# Side-chain swaps in a nanobody against a Myxococcales CBS domain-containing protein

The surface covered by this nanobody consisted mainly of helical segments and adjoining loops, where exposed hydrophobic side chains lay among charged ones. It belonged to a CBS domain-containing protein from Myxococcales.

Target sequence: MDATRVATVMTPFPYHVDAREDLRTAHGMMEQHDIRHLPVMRDGELAGIVSQRELEVAMSLMGERDPELRLPVWAICRRDPRKVELDASIVEVAEMMANEHIGSVLVTRKGKLAGIITTVDICRAFAELLRGNSPPDVVA

Starting nanobody: QVQLQESGGGLVQAGGSLRLSCVASGRSIAGDLMVWFRQAPGKERKFVAAILRTDTFYAESVKGRFTISRDNAKNTVHLQMNSLKPEDTAVYYCHSYDVLRLVGYWGKGTQVTVSS

The two are predicted to dock like this:
Amino acid sequence: MDATRVATVMTPFPYHVDAREDLRTAHGMMEQHDIRHLPVMRDGELAGIVSQRELEVAMSLMGERDPELRLPVWAICRRDPRKVELDASIVEVAEMMANEHIGSVLVTRKGKLAGIITTVDICRAFAELLRGNSPPDVVA
Amino acid sequence: QVQLQESGGGLVQAGGSLRLSCVASGRSIAGDLMVWFRQAPGKERKFVAAILRTDTFYAESVKGRFTISRDNAKNTVHLQMNSLKPEDTAVYYCHSYDVLRLVGYWGKGTQVTVSS
Repeated sequence: MDATRVATVMTPFPYHVDAREDLRTAHGMMEQHDIRHLPVMRDGELAGIVSQRELEVAMSLMGERDPELRLPVWAICRRDPRKVELDASIVEVAEMMANEHIGSVLVTRKGKLAGIITTVDICRAFAELLRGNSPPDVVA
Repeated sequence: QVQLQESGGGLVQAGGSLRLSCVASGRSIAGDLMVWFRQAPGKERKFVAAILRTDTFYAESVKGRFTISRDNAKNTVHLQMNSLKPEDTAVYYCHSYDVLRLVGYWGKGTQVTVSS
């Protein structure tokens, strides 16, 4: 796998959430779109990231069925998300994810959110690479 | 490891005020989401108020009557409770939630009883 750019593997234009959105709304968006990470925006700028696990732990702790619980994503999100620019190498990102034990990396273009790359994206790209190396017209 | 101790509860007449305090020891709570919960007899524990740094959040039933605040120099969180109603009667618990490690710690609770 040569120096393939993250843009070829990432999920472009990812769903995201405003920092003021309620935890339950953010969790619902993750379920609706079958995603496990949401970039968090504050004043139109990328400001953080939250995972499904982080939302579920917080909601479970604080009473997820309590109608009076109005806690925004900002209360629990990670405010220093790992990110790379659009021209970064997939190799560099995969090594970063493995070495730092993280499941996603945000992709930016001049500081603006452009994509997200997850462990699933890396696995999908790897599977596609292996299929591309198989001789498709040869039958044993 | 954080140890939390609540104080300031007691018996008060409806319309009165109480100020709860939660003192932490073991480590700084300045970076934690600090939460007050309450639990009436036979009921589930319910969210009351929370503070992260300077951002505050309130349950609708207490908004305008309760004020959460923190004093990081004393490693303490407060809950000022005004215009108390009998329905505010509960054991009030302080909770320190470390958002980075996804772990929380509970205080032992302090009883608040509001007589009609």

Residues are numbered sequentially along each chain, without an antibody numbering scheme. All structures and binding outcomes were computed, and none was measured.

At the start, the binder's CDR3 lay against target E54, V57, L61 and I76. Its CDR2 covered target L71, P72 and A75, while framework residues reached M62 and the loop from R65 to L71. Each mutant was made from the working design, the best one so far, and compared with it.

## L33D

With L33D, the complex was predicted to be far less stable. Binder L33, in CDR1, had only grazed target M62, L71, A75 and I76, and the mutant could not be placed reliably on the target. A carboxylate would probably find little compensation for lost water among those nonpolar side chains.

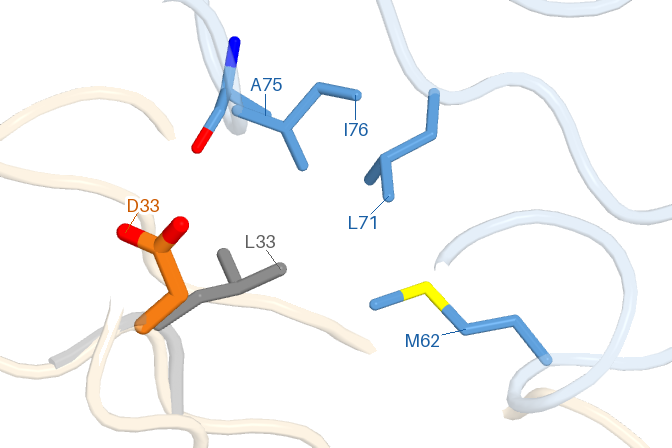
L33D beside target M62, L71, A75 and I76, with the old side chain gray, the new one orange and target residues blue. Throughout, dashed lines are the polar contacts of just the one model drawn; some don't hold up in repeat predictions, and the text doesn't count them.

## L33I

The L33I mutant showed a large loss of predicted affinity. Isoleucine kept leucine's size and hydrophobicity, yet no dependable binding pose emerged. It branches closer to the backbone, so shape may have mattered as well as polarity.

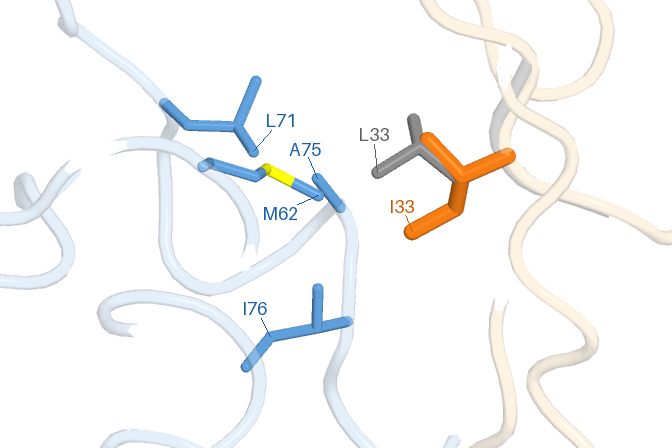
L33I with target M62, L71, A75 and I76.

## L102E

Introducing L102E severely impaired modelled binding. The CDR3 leucine had rested against target E54 and V57, whereas the mutant's position was uncertain. Glutamate plausibly removed nonpolar cover from V57 and brought a repelling charge toward E54.

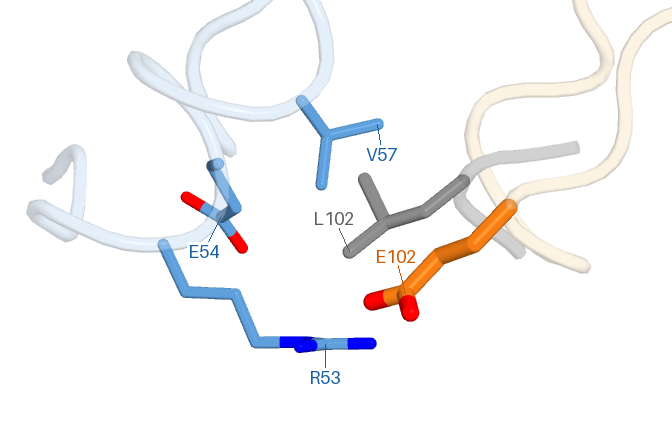
L102E with target R53, E54 and V57.

## F57H

F57H was expected to make the nanobody a much weaker binder. The CDR2 phenylalanine had covered target L71, P72 and A75, and with histidine there was no trustworthy pose. A smaller, more polar ring may have served that hydrophobic patch poorly.

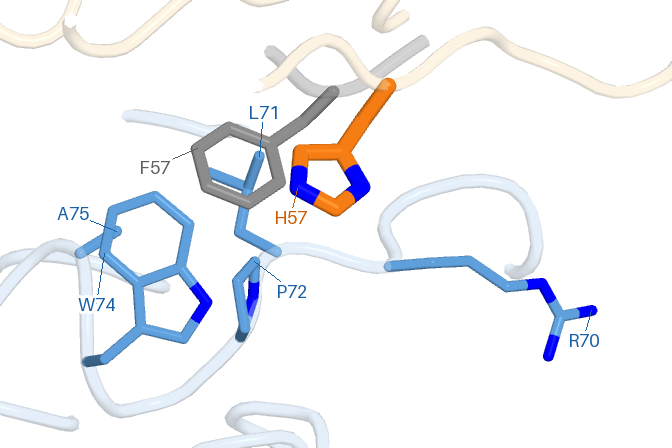
F57H with target R70, L71, P72, W74 and A75.

## L33P

L33P was a major predicted setback. Leucine's light contacts around target M62 and A75 gave way to an unresolved binding arrangement. Proline has less reach and no backbone NH, so it could have disturbed both the packing and the binder's own fold.

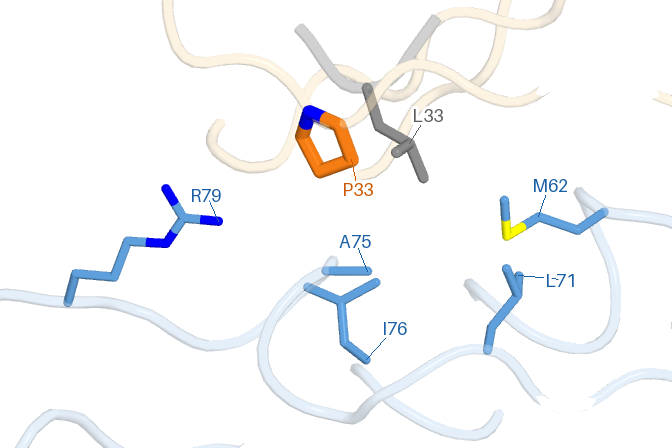
L33P with target M62, L71, A75, I76 and R79.

## L33N

Given L33N, the modelled complex became far less stable, again without a credible pose. Asparagine is uncharged, which suggested that charge alone had not been the trouble with aspartate. Its amide was probably also a poor partner for the nonpolar target residues around binder position 33.

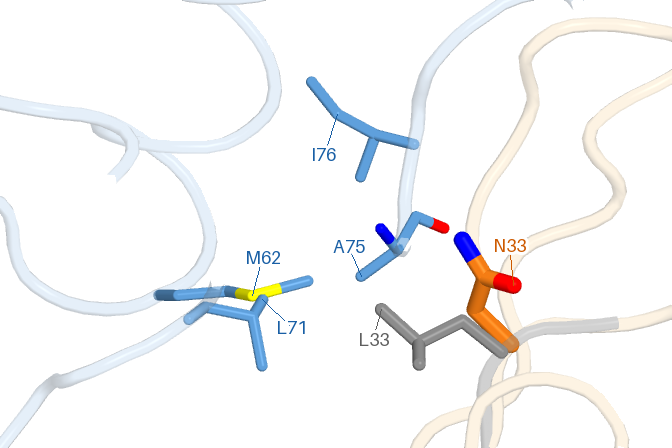
L33N with target M62, L71, A75 and I76.

## L33Y

For L33Y, predicted affinity fell steeply. Leucine's slight contact with the target might have suggested room for a larger residue, but the tyrosine mutant had no reliable placement. With smaller, similar-sized and larger replacements all faring badly, a specific need for leucine's shape seemed the likeliest explanation.

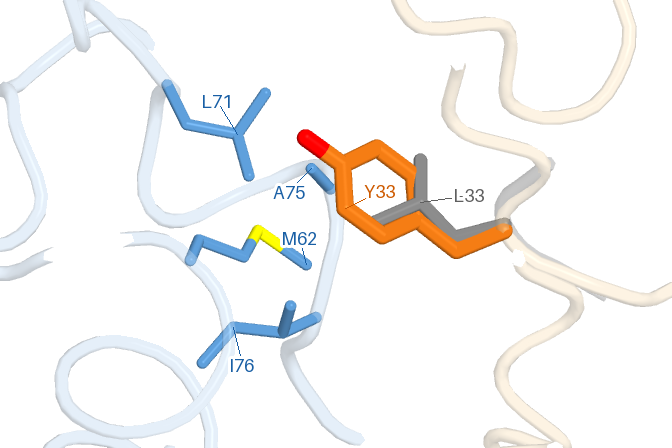
L33Y with target M62, L71, A75 and I76.

## F57W

In this nanobody, F57W improved predicted binding. Tryptophan met the same target residues as phenylalanine, L71, P72 and A75, probably covering them more fully with its larger ring system.

Elsewhere, binder L33 settled against target A75, and binder E60 and S61 gained backbone hydrogen bonds with target E68, although binder H95 lost contact with target L61. The benefit may therefore have come partly from a shift in seating. This mutant became the working design.

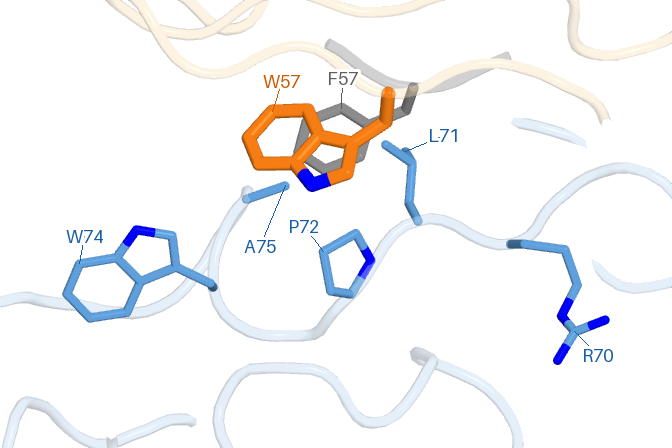
F57W with target R70, L71, P72, W74 and A75.

## G104D

G104D left the nanobody much less potent in the prediction. The CDR3 glycine had just brushed target L61, and the mutant could not be positioned with confidence. Placing a charge beside leucine, or losing glycine's backbone freedom, may have been costly in this design.

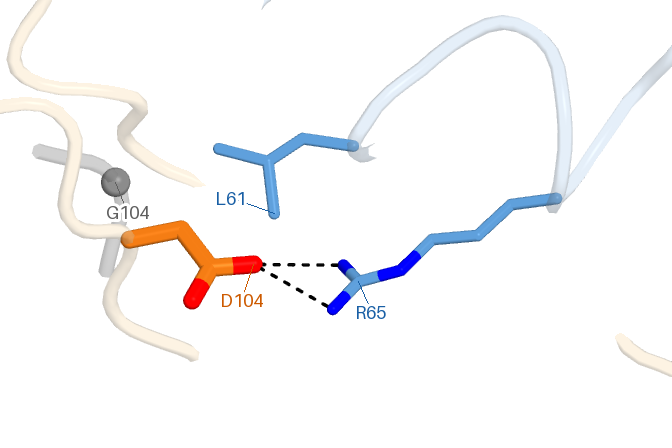
G104D with target L61 and R65.

## D55E

D55E amounted to a neutral change in predicted binding. The CDR2 aspartate had formed a hydrogen bond with target W74 and a salt bridge with R79. The longer glutamate kept both and also reached target R42, but that extra bridge brought no clear advantage, and D55 stayed.

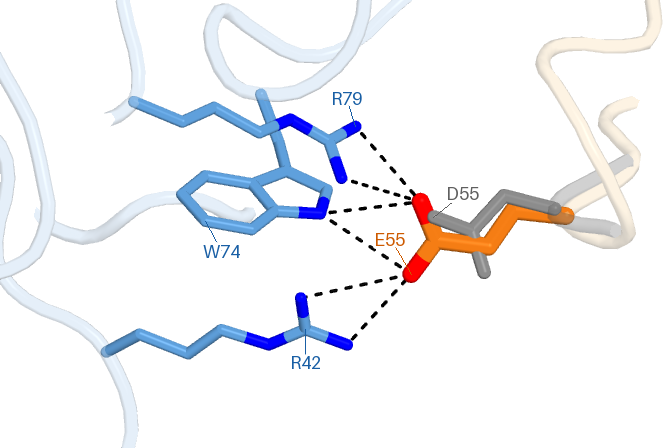
D55E with target R42, W74 and R79.

## L33Y, V35Y, L52E and W57N

With L33Y, V35Y, L52E and W57N together, the complex was computed to be far less stable. Binder L33 had contacted target M62 and A75, V35 had skimmed M62, L52 had touched A75, and W57 had covered L71, P72 and A75.

The mutant, which had no convincing pose, added bulk in CDR1 and polarity in CDR2 all at once. L33Y had already fared badly alone, but the loss could not be assigned to any one swap.

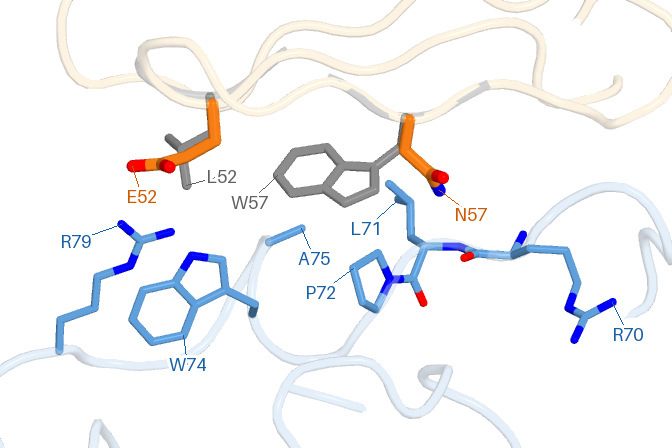
W57N and L52E with target R70, L71, P72, W74, A75 and R79.

## Y97F

The Y97F mutant suffered a large drop in predicted affinity. In CDR3, phenylalanine lay against the same target residues as tyrosine: V57, A58, L61, M62 and I76. The contacts did not explain the drop. Only a hydroxyl had gone, and it may have helped to orient the ring or the loop.

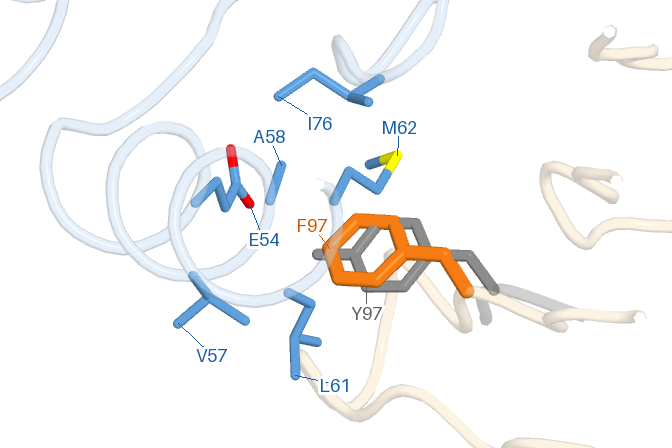
Y97F with target E54, V57, A58, L61, M62 and I76.

## L52G

Introducing L52G improved modelled binding. The CDR2 leucine had rested against target A75, while glycine made no consistent contact with the target. The gain was thus not explained by new contacts; leucine may have fitted awkwardly here, or glycine may have let the loop relax. The working design now carried G52 and W57.

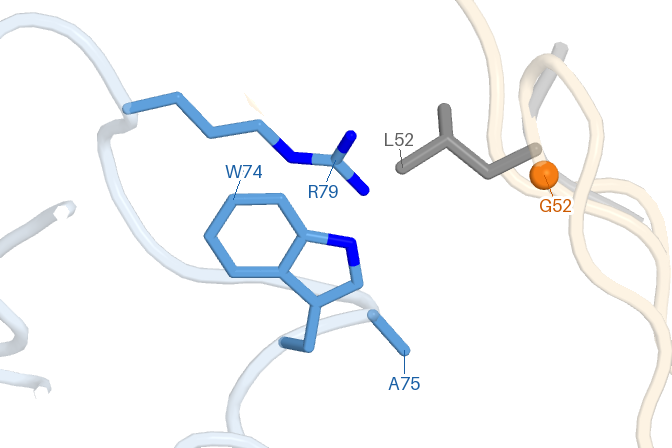
L52G with target W74, A75 and R79.

## G104D alongside G52 and W57

On the updated working design, G104D was again expected to weaken binding greatly. This time there was a pose to examine, with aspartate lying against target L61, which glycine had only brushed. Binder H95 gained contact with target M62, and binder F47 lost contact with target E68. Closer contact evidently did not ensure a benefit, perhaps because it put a charge against a nonpolar surface.

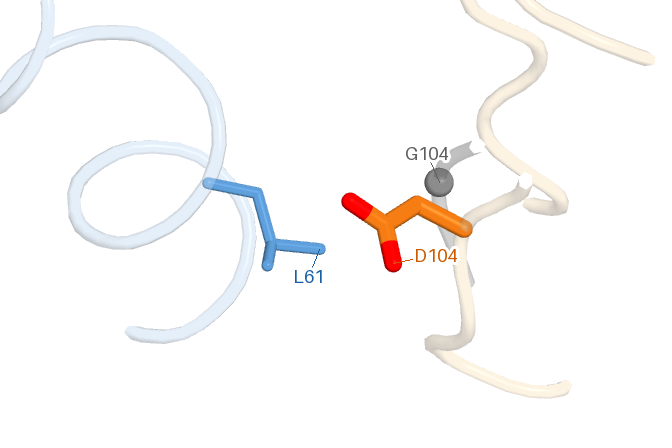
G104D with target L61.

## L33R

L33R was a severe setback for predicted binding. Leucine had been nestled against target M62 and A75, and the arginine mutant found no dependable pose. A long cationic side chain apparently could not reproduce that fit, in keeping with the other replacements at this position.

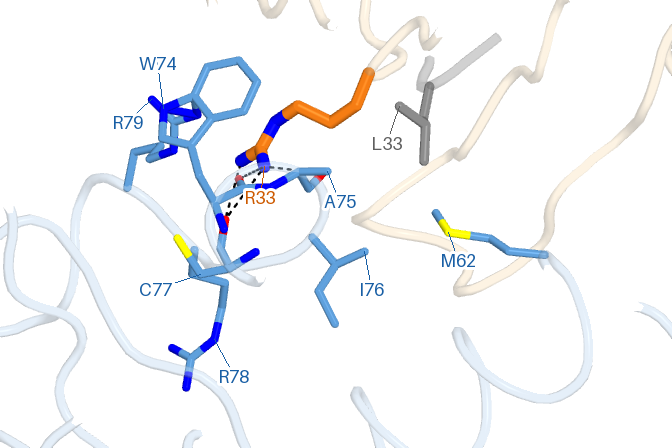
L33R with target M62, W74, A75, I76, C77, R78 and R79.

## D55E alongside G52 and W57

With D55E in this background, the modelled complex was about as stable as before. Aspartate had made a hydrogen bond with target W74. Glutamate kept it, leaned against W74 and formed a salt bridge with target R79. Either acid seemed acceptable, possibly because exposed salt bridges add little in competition with water, and D55 was retained.

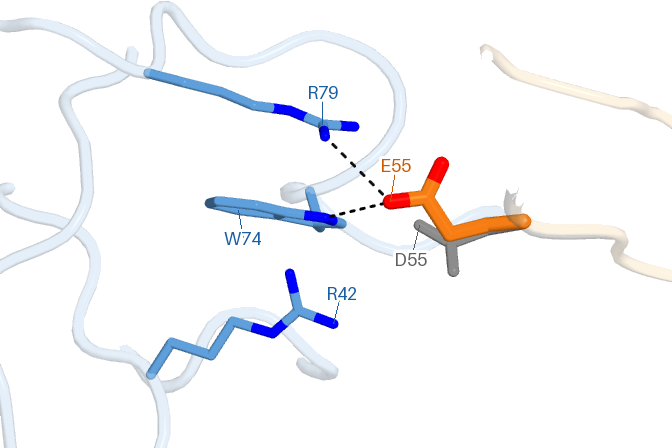
D55E with target R42, W74 and R79.

## Y97P

For Y97P, predicted affinity fell. Tyrosine had spanned target V57, A58, L61, M62 and I76, whereas proline only grazed L61. Binder V99 picked up contacts with target E54 and A58, but binder L33, K46 and F47 lost theirs with target A75, D66 and E68, respectively.

V99 may have partly made up for the missing ring. Still, the contacts did not show why proline cost less than phenylalanine had in the earlier background.

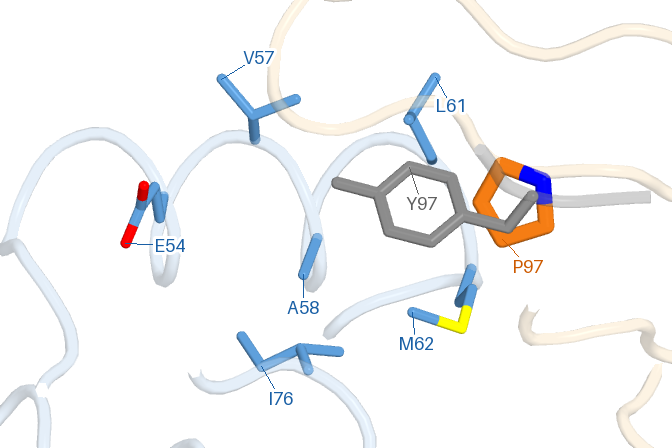
Y97P with target E54, V57, A58, L61, M62 and I76.

## G52R, R53E, W57T and G104D

Introduced together, G52R, R53E, W57T and G104D improved predicted binding. Where glycine had made no lasting contact, binder R52 hydrogen-bonded to the backbone of target W74, A75 and C77. Arginine suits such sites because its guanidinium can donate to several carbonyls. It also lay against W74, A75 and R79, despite sharing R79's charge.

Binder R53 had likewise been close to target R79, and E53 turned that like-charge pairing into a salt bridge. Binder T57 kept contact with target P72 and met W74, giving up L71 and A75, while binder D104 lay against target L61. Binder D55 and H95 gained packing with target W74 and M62, respectively. Binder K46 lost target D66, and F47 lost E68 and L71.

The new CDR2 network plausibly offset the lost aromatic cover, but no swap could be credited individually. G104D, twice harmful alone in the predictions, might have been helpful here or merely tolerated. All four swaps were carried forward.

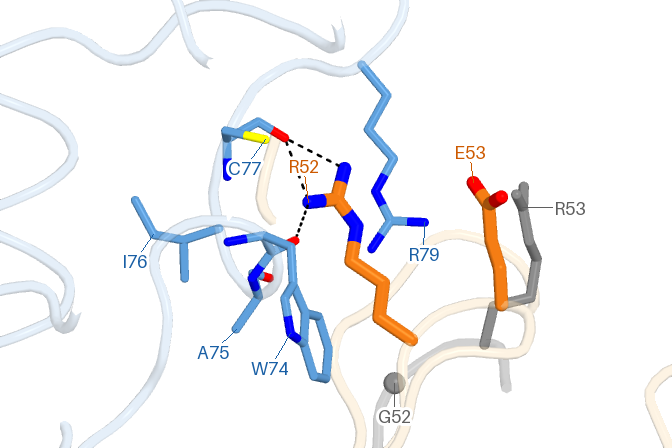
G52R and R53E with target W74, A75, I76, C77 and R79.

## The resulting design

This last mutant was the best overall, with a confidently modelled interface and far better predicted binding than the start. It differed from the starting nanobody by L52R, R53E, F57T and G104D.

Final nanobody: QVQLQESGGGLVQAGGSLRLSCVASGRSIAGDLMVWFRQAPGKERKFVAAIRETDTTYAESVKGRFTISRDNAKNTVHLQMNSLKPEDTAVYYCHSYDVLRLVDYWGKGTQVTVSS

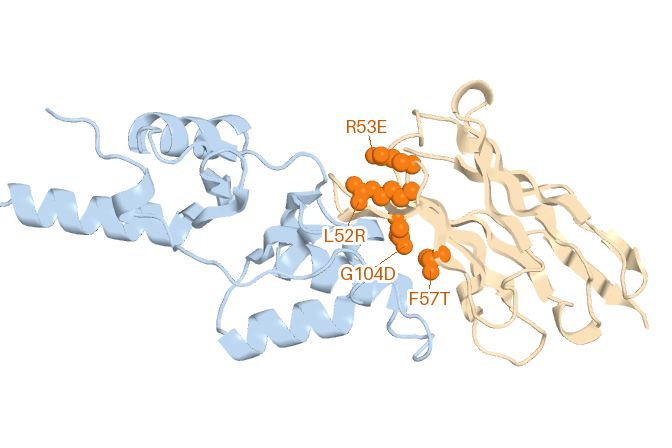
The whole final complex, with the target pale blue, the binder pale orange and side chains that differ from the start as orange spheres.

## What this target wants from a binder

The predictions favored precise coverage of the hydrophobic surface formed by target V57, A58, L61, M62, A75 and I76. Binder Y97 spanned most of it, with L33 over M62 and A75, L102 over V57, and F37 and H95 beside M62. Leucine at 33 and 102 and tyrosine at 97 were worth keeping, since even the conservative L33I and Y97F were heavily penalized.

Around target W74 to R79, the predictions favored a polar CDR2 as a set: arginine at binder 52 for the target backbone, glutamate at 53 for R79, and an acid at 55 near R42 and R79. Binder 57 depended on context, with tryptophan preferred to phenylalanine in the original loop and threonine accepted in the remodelled one.

The swaps to avoid were replacements of L33 or Y97, glutamate at 102, histidine at 57 in the original loop, and G104D on its own. Added contacts alone were an unreliable guide to better predicted binding.